Antibody changes against a DUF3221 domain-containing protein

The target is a DUF3221 domain-containing protein from Eubacteriales.

Target sequence: MAYGLINFFNDKNNVTFNAVIVEVKENSILVTPEEGSNELKSADLIVVSIREKTKIIDENKNKLAITDLKENQKVVIYYDGLIAESYPAQILNCHKIKLVS

Starting antibody Fv, with heavy (H:) and light (L:) chains each numbered sequentially: VH: DVQLQESGPSLVKPSQTLSLTCSVTGDDIRYFSWSWIRKFPGNRLEYMGFVSLSGGATYNPSLKSRISITRDTSKNQYYLDLNSVTTEDTATYYCANRAPRYWGQGTLVTVSA VL: DIVLTQSPATLSVTPGNSVSLSCRASQSIKKHLHWYQQKSHESPRLLIKYSSLRLSGIPSRFSGSGSGTDFTLSINSVETEDFGMYFCQQVREYPWTFGGGTKLEIK

Computed backbone of the complex, before any changes:
């Protein structure tokens, strides 16, 4: 299947949205965007790749590991604004995930 | 707020093509994915398919030889064409976004000789 | 296709009492299940996504639970506006499929 790319914003490397974790995988998380976000209008389920460059922090900026993330937690996703069109949709360049709850 | 409205005929004869239009207001359809869902007599719901941001469509395999979902971004509309209908295609047809949060009000289409 | 079986088909309840609606999947769908309400002459309304995530604006008396194959929608202290049809939907494996529905009616 051919994948399309969408750019919701022109402000590269500083696009954010709130989401809830549906599933935690070895090197990614599966999230559903919060109501009202543009990301939700495009995709109800997004795989966010976690790479060596991806920072995971809590509200106090303490460093976390992917193993600290759990289903149903609220997060803020910081990415480059590009979402690959697939099911689930994909965010390949996430630089930060902030655990809110 | 996003609003979706179905339009098209309420009566179609067997073997003909059922054609419906969904008019979308409140958002630009170029940036989102849009679906068709139908509800048969007896309350059975069927997800028919969706058109994606690229304009490509994904269909329920049970309908793949008969269904086409297309869009016209200049009119902010997308369309359902269902070929070779039978009385078993009688249903209320809804347009909706892909992971349906926003639904149209539905339009009853009866297939009858 | 993944089959969803909803039970009971009809549930009669006196307002103020609590009820649970069941949805069972023919194979594991993890948490990829949504719940909809549809009242007469209205389009479906999404209540719960991904088994337990209640949408904004949905009263807190609605809750969802379950994972794998067995899922429950609970309505704590049913109100008169809650009567209508309830459908579950799986979104784990395309084509996405719906259950046959449970009718919630006044006793």
């Amino acid at each position: 299947m051919a994948y399309g790319l969408i750019n919701f914003f022109n402000d590269k490397n500083n696009v954010t949205f709130n989401a809830v974790i549906v599933e935690v995988k070895e090197n990614s998380i599966l999230v559903t965007p919060e109501e009202g976000s543009n990301e939700l209008k495009s995709a109800d389920l997004i795989v966010v790749s976690i790479r060596e460059k991806t920072k995971i922090i809590d509200e106090n900026k303490n460093k976390l590991a992917i193993t600290d993330l759990k289903e149903n937690q609220k997060v803020v996703i910081y990415y480059d604004g590009l979402i690959a069109e697939s099911y689930p949709a994909q965010i390949l360049n996430c630089h930060k995930i902030k655990l809110v709850s | 707020d996003v609003q979706l409205q179905e339009s098209g005929p309420s009566l179609v004869k067997p073997s003909q093509t059922l054609s419906l239009t969904c008019s979308v207001t409140g958002d630009d359809i170029r940036y989102f994915s849009w679906s068709w869902i139908r509800k048969f007599p007896g309350n059975r719901l069927e997800y028919m398919g969706f058109v994606s941001l690229s304009g490509g469509a994904t269909y329920n395999p049970s309908l793949k030889s008969r269904i086409s979902i297309t869009r016209d971004t200049s009119k902010n509309q997308y369309y359902l064409d269902l070929n070779s209908v039978t009385t078993e295609d009688t249903a209320t047809y809804y347009c909706a976004n892909r992971a349906p949060r926003y639904w149209g009000q539905g339009t009853l289409v009866t297939v009858s000789a | 296709d993944i089959v969803l079986t909803q039970s009971p088909a009809t549930l009669s309840v006196t307002p103020g009492n609590s009820v649970s609606l069941s949805c069972r999947a023919s194979q594991s769908i993890k948490k990829h299940l949504h719940w909809y309400q549809q009242k007469s002459h209205e389009s479906p309304r999404l209540l719960i996504k991904y088994s337990s995530l209640r949408l904004s604006g949905i009263p807190s008396r609605f809750s969802g639970s379950g994972s794998g194959t067995d899922f429950t929608l609970s309505i704590n202290s049913v109100e008169t506006e809650d009567f209508g049809m309830y459908f579950c939907q799986q979104v784990r494996e395309y084509p996405w499929t719906f259950g046959g529905g449970t009718k919630l009616e006044i006793k």

All structures and effects on binding here are computed rather than measured, with each outcome reflecting how a structure prediction model judges the interface.

1. Problem: What does tyrosine in place of H:Phe32, in CDR-H1, do to the starting design? Solution: It is expected to help. Phenylalanine rests against Lys41 and Ser42 in a target helix. Tyrosine keeps only the Lys41 contact, but neighbouring H:Ser33 gains a backbone-to-backbone hydrogen bond with that lysine. The more polar ring may settle the loop in a better position against the helix. This design becomes the running best.

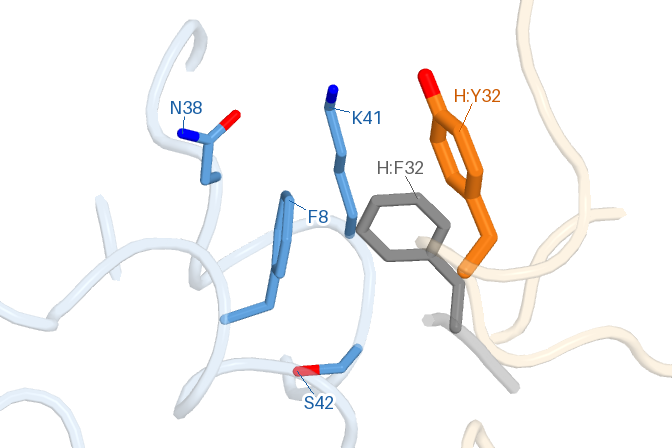
Tyrosine (orange) in place of H:Phe32 (gray), with target Phe8, Asn38, Lys41 and Ser42 in blue. The close-ups each come from a single predicted structure, whose polar contacts are dashed; the text follows the consensus of the predictions, so the two can differ.

2. Problem: What follows from serine in place of H:Ala99 in CDR-H3, together with phenylalanine in place of L:Trp96 in CDR-L3? Solution: The design is about as likely to bind as the running best, by the model. Serine lies against target Asp44 as alanine does, and the smaller aromatic ring still meets target Tyr87. The H:Ser33 bond to target Lys41 and a salt bridge from L:Arg92 to target Glu23 disappear at no evident cost. Neither change is kept.

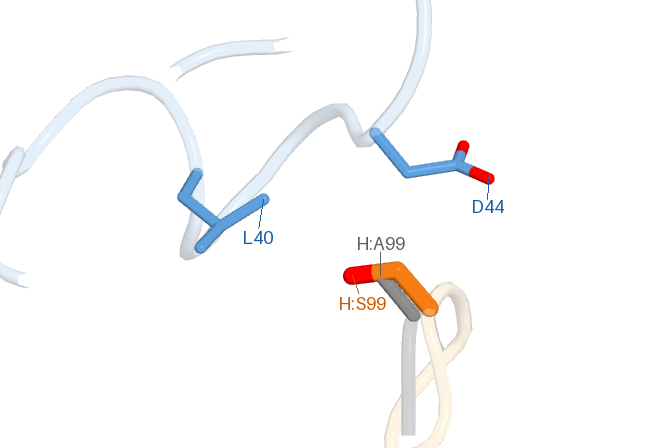
Serine in place of H:Ala99, with target Leu40 and Asp44.

3. Problem: How does the design fare with phenylalanine in place of H:Ser52 in CDR-H2 and serine in place of L:Glu93 in CDR-L3? Solution: By the model, it is more likely to bind. H:Ser52 hydrogen-bonds to target Glu85, whereas phenylalanine lies across Glu85 and Ser86 in that target loop. Neither residue at L:93 has a lasting contact with the target. Covering more of the loop plausibly outweighs one hydrogen bond, though the effects of the two changes cannot be separated. Both join the running best.

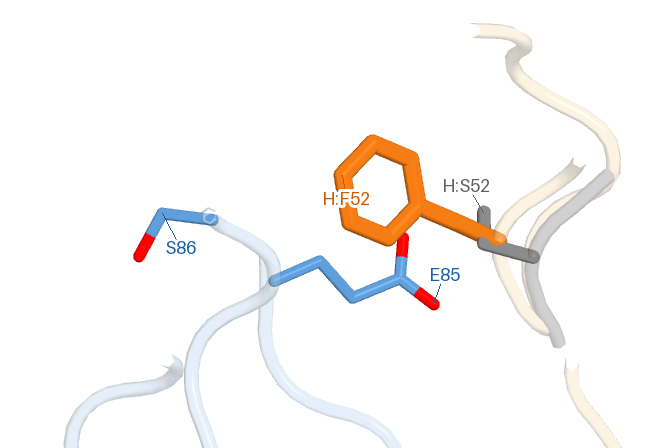
Phenylalanine in place of H:Ser52, with target Glu85 and Ser86.

4. Problem: What happens when CDR-L3 carries tyrosine in place of L:Arg92 and phenylalanine in place of L:Trp96? Solution: The pair is expected to make little difference. Uncharged tyrosine gives up the arginine's salt bridge with target Glu23 and finds no steady partner, and L:His32 loses its hydrogen bond to the same glutamate. Phenylalanine maintains the contact with target Tyr87. These polar links to Glu23 therefore seem to add little. The running best stands.

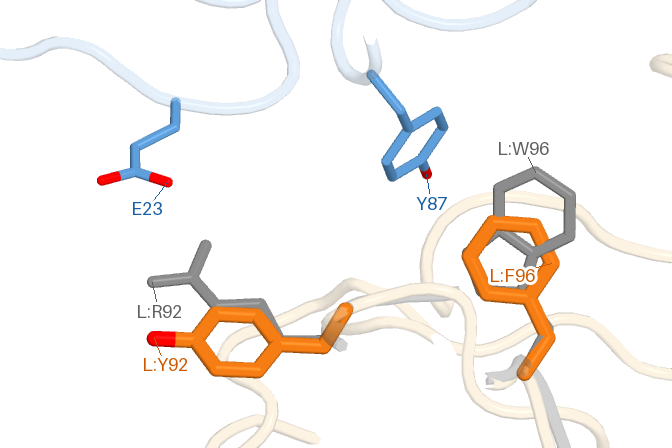
Tyrosine in place of L:Arg92 and phenylalanine in place of L:Trp96, with target Glu23 and Tyr87.

5. Problem: What is the effect of serine in place of L:Lys30 and leucine in place of L:His32, both in CDR-L1? Solution: Together they are expected to help. The lysine's packing and salt bridge with target Glu23 give way to a glancing contact from serine. Leucine trades the histidine's hydrogen bond to Glu23 for nonpolar contact with target Leu45. Elsewhere, H:Ala99 regains a contact with target Asp44 lost in design 3, while L:Arg92 parts from target Glu23 and L:Lys49 from the backbone of target Pro33. Hydrophobic packing may suit this patch better than polar links that compete with water, but neither change is tested alone. Both are carried forward in the running best.

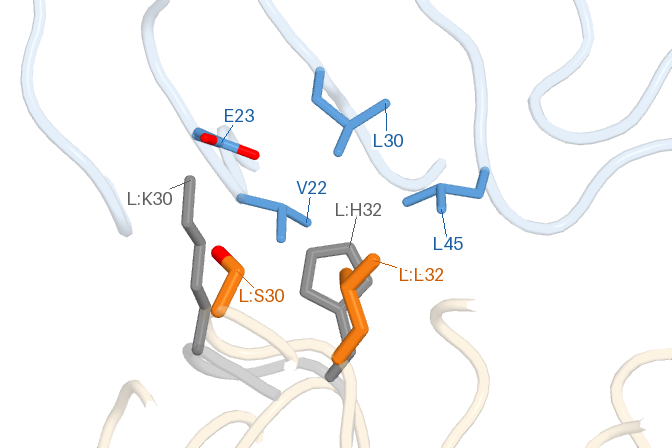
Serine in place of L:Lys30 and leucine in place of L:His32, with target Val22, Glu23, Leu30 and Leu45.

6. Problem: What comes of phenylalanine in place of L:Leu53, in CDR-L2? Solution: This design is less likely to bind, by the model. Leucine sits against Val20 on a target strand, and phenylalanine extends to target Val22, Thr32 and Asn72 as well. The contacts alone do not explain the setback. One possibility is that the larger, rigid ring crowds a surface where L:Tyr50 already meets Val22 and Thr32. The running best keeps leucine.

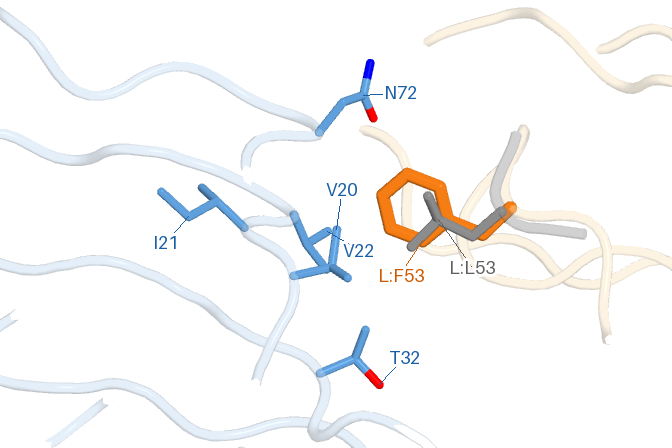
Phenylalanine in place of L:Leu53, with target Val20, Val22, Thr32 and Asn72.

7. Problem: With CDR-L1 now altered, how do tyrosine in place of L:Arg92 and phenylalanine in place of L:Trp96 fare? Solution: They are expected neither to help nor to hurt. The arginine now has no stable target contact to lose, and tyrosine only brushes target Tyr87. Phenylalanine takes over the tryptophan's packing on that ring. H:Ser33 also comes to rest on target Ser42, without apparent benefit. The pair is set aside.

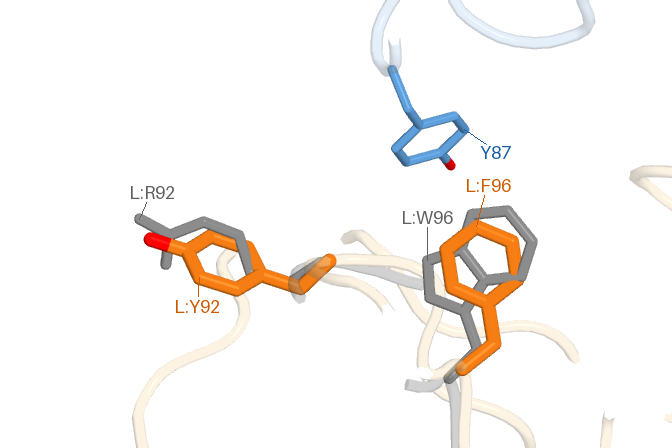
Tyrosine in place of L:Arg92 and phenylalanine in place of L:Trp96, with target Tyr87.

8. Problem: What results from alanine in place of H:Leu53 in CDR-H2, combined with phenylalanine in place of L:Trp96? Solution: The model finds binding about as likely as before. Alanine loses the leucine's reach to target Ser42 but retains contact with target Ile6 and the backbone hydrogen bond to target Glu85. Meanwhile H:Tyr31 settles against target Phe8 and Lys41 and forms a backbone-to-backbone hydrogen bond with Ser42, perhaps compensating. Phenylalanine again meets target Tyr87. Neither change is adopted.

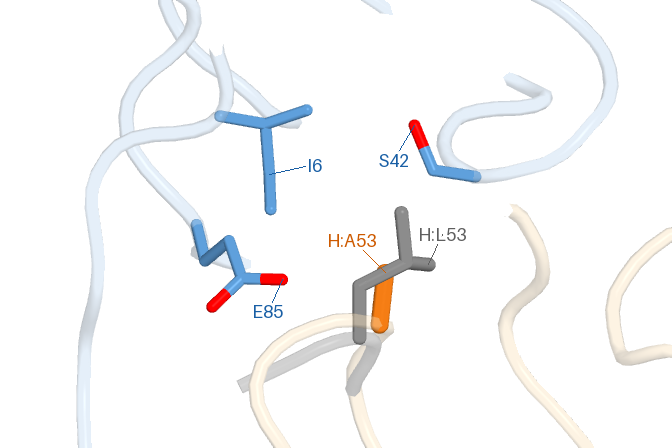
Alanine in place of H:Leu53, with target Ile6, Ser42 and Glu85.

9. Problem: What does phenylalanine in place of L:Trp96 do by itself? Solution: It is expected to leave binding much the same. Either side chain lies against target Tyr87, which suggests that a single aromatic ring is enough here and that tryptophan's extra surface adds little. The running best retains tryptophan.

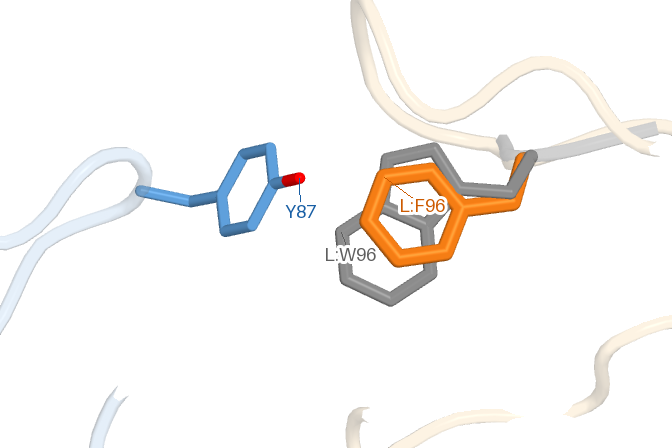
Phenylalanine in place of L:Trp96, with target Tyr87.

10. Problem: How does isoleucine in place of L:Leu55, in CDR-L2, compare with the running best? Solution: By the model, the two are about equally likely to bind. Leucine only grazes target Glu35, and its differently branched isomer makes no consistent contact. Neither hydrocarbon side chain offers much to a carboxylate. The L:Ser56 hydrogen bond to Glu35 and the H:Ala99 contact with target Asp44 also lapse, with no clear penalty. Leucine stays.

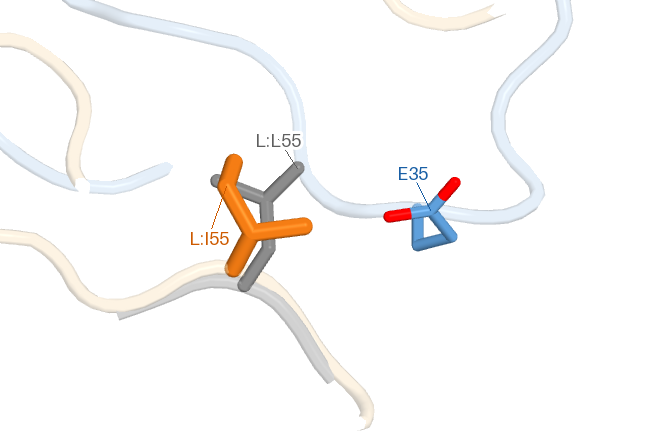
Isoleucine in place of L:Leu55, with target Glu35.

11. Problem: What happens with proline in place of H:Leu53, in CDR-H2? Solution: Little effect on binding is expected. Proline, which has no backbone NH to donate, loses the hydrogen bond to target Glu85. It still touches target Ser42 but no longer Ile6, while H:Phe52 leaves target Tyr3 and H:Ala99 leaves target Asp44. In exchange, H:Ser33 hydrogen-bonds to the Ser42 backbone and H:Arg98 leans on target Tyr87, so gains may offset losses. The change is not kept.

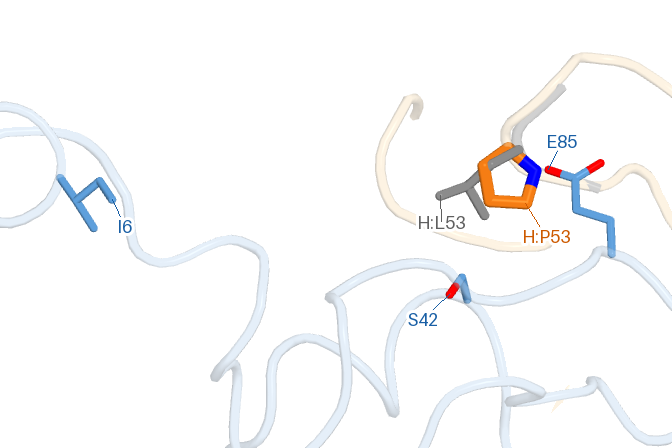
Proline in place of H:Leu53, with target Ile6, Ser42 and Glu85.

12. Problem: What is the outcome of tyrosine in place of L:Ser56, in CDR-L2? Solution: The design is roughly as likely to bind, by the model. Serine hydrogen-bonds to Glu35 in a target loop, whereas the much longer tyrosine finds no regular partner. As in design 10, this bond appears dispensable. The running best is unchanged.

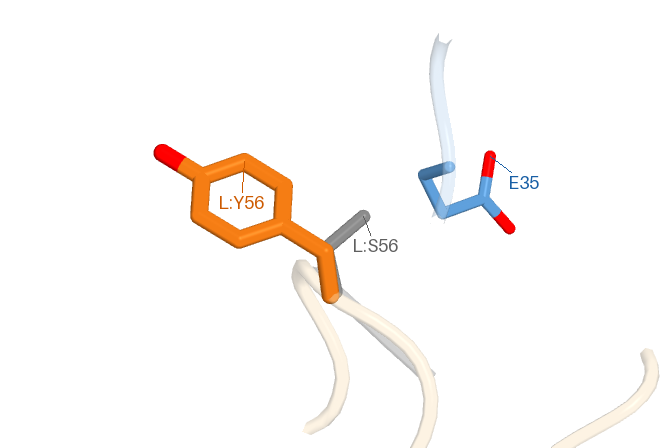
Tyrosine in place of L:Ser56, with target Glu35.

13. Problem: What does asparagine in place of L:Ser52, also in CDR-L2, do? Solution: The change is expected to be neutral. Both small polar side chains merely skim target Asn72. The amide could form hydrogen bonds, but it gains none with the target, probably because this position lies at the rim of the interface. Serine remains.

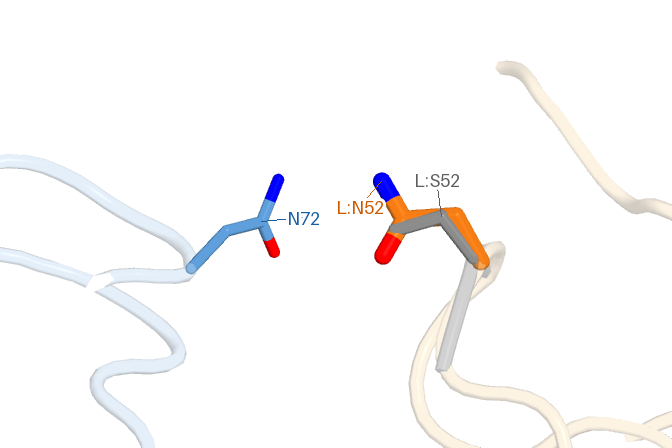
Asparagine in place of L:Ser52, with target Asn72.

14. Problem: How does lysine in place of H:Arg98, in CDR-H3, turn out? Solution: Binding stays about as likely, by the model. Arginine hydrogen-bonds to the backbone of target Ser42 and forms a salt bridge with target Asp44, while lysine has only faint contact with target Ser42 and Tyr87. Other residues seem to fill in: H:Ser33 bonds to the Ser42 backbone, L:Lys49 forms a salt bridge with Asp44, and L:Tyr50 presses against that aspartate. The running best keeps arginine.

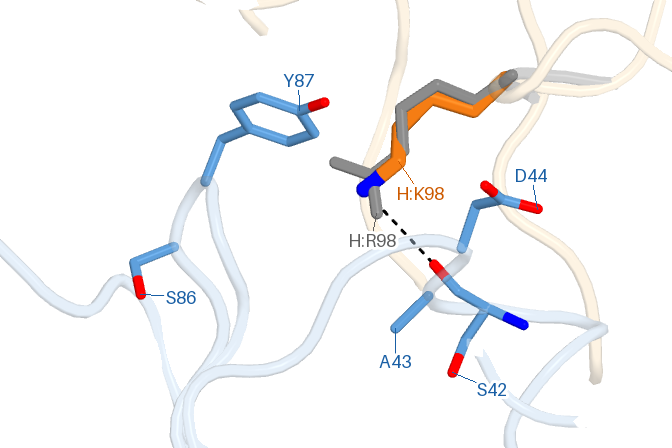
Lysine in place of H:Arg98, with target Ser42, Asp44 and Tyr87.

15. Problem: What follows from tyrosine in place of H:Phe52 in CDR-H2, along with asparagine in place of L:Ser52 in CDR-L2? Solution: No real gain or loss is expected. Tyrosine still covers target Glu85 and Ser86, although the contact with target Tyr3 is gone. Asparagine, like serine, scarcely reaches target Asn72. The ring's position over the loop seems to matter more than its hydroxyl group. Neither change is carried forward.

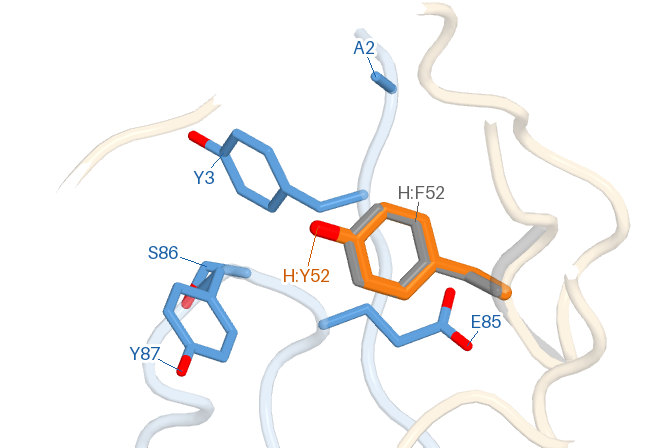
Tyrosine in place of H:Phe52, with target Tyr3, Glu85 and Ser86.

The best overall is design 5, which by the model is far more likely to bind than the start. It carries H:Tyr32, H:Phe52, L:Ser30, L:Leu32 and L:Ser93, and its interface is predicted with confidence.

Final sequence: VH: DVQLQESGPSLVKPSQTLSLTCSVTGDDIRYYSWSWIRKFPGNRLEYMGFVFLSGGATYNPSLKSRISITRDTSKNQYYLDLNSVTTEDTATYYCANRAPRYWGQGTLVTVSA VL: DIVLTQSPATLSVTPGNSVSLSCRASQSISKLLHWYQQKSHESPRLLIKYSSLRLSGIPSRFSGSGSGTDFTLSINSVETEDFGMYFCQQVRSYPWTFGGGTKLEIK

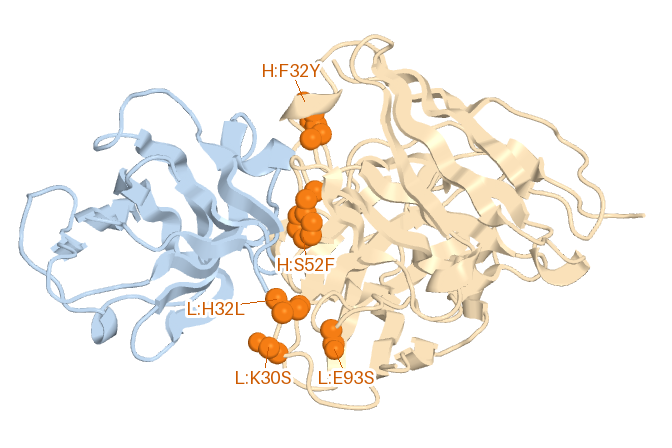
The final complex, with the target in pale blue, the binder in pale orange and side chains that differ from the start as orange spheres.

The predictions favor a binder with aromatic and aliphatic side chains at a few well-matched sites. The clearest preference is tyrosine over phenylalanine at H:32, against target Lys41. Paired changes also support an aromatic ring at H:52 over target Glu85 and Ser86, and leucine at L:32 against target Leu45, accompanied by serine at L:30. At L:96, either tryptophan or phenylalanine serves against target Tyr87.

The modelled interface also rests on residues that are never varied. L:Tyr50 covers target Val22, Thr32 and Leu45 and hydrogen-bonds to Asp44. H:Asp27, H:Arg101 and L:Lys31 supply opposite charges to target Lys41, Glu35 and Glu71, respectively. H:Ser54, L:Lys49 and the L:Val91 backbone hydrogen-bond to target Glu85, Thr32 and Tyr87, in that order.

The predictions tolerate the changes tried at H:53, H:98, H:99, L:52, L:55, L:56 and L:92, and they give no reason to preserve salt bridges to target Glu23. They favor keeping leucine at L:53 against target Val20 and avoiding phenylalanine there, even though the ring touches more of the target.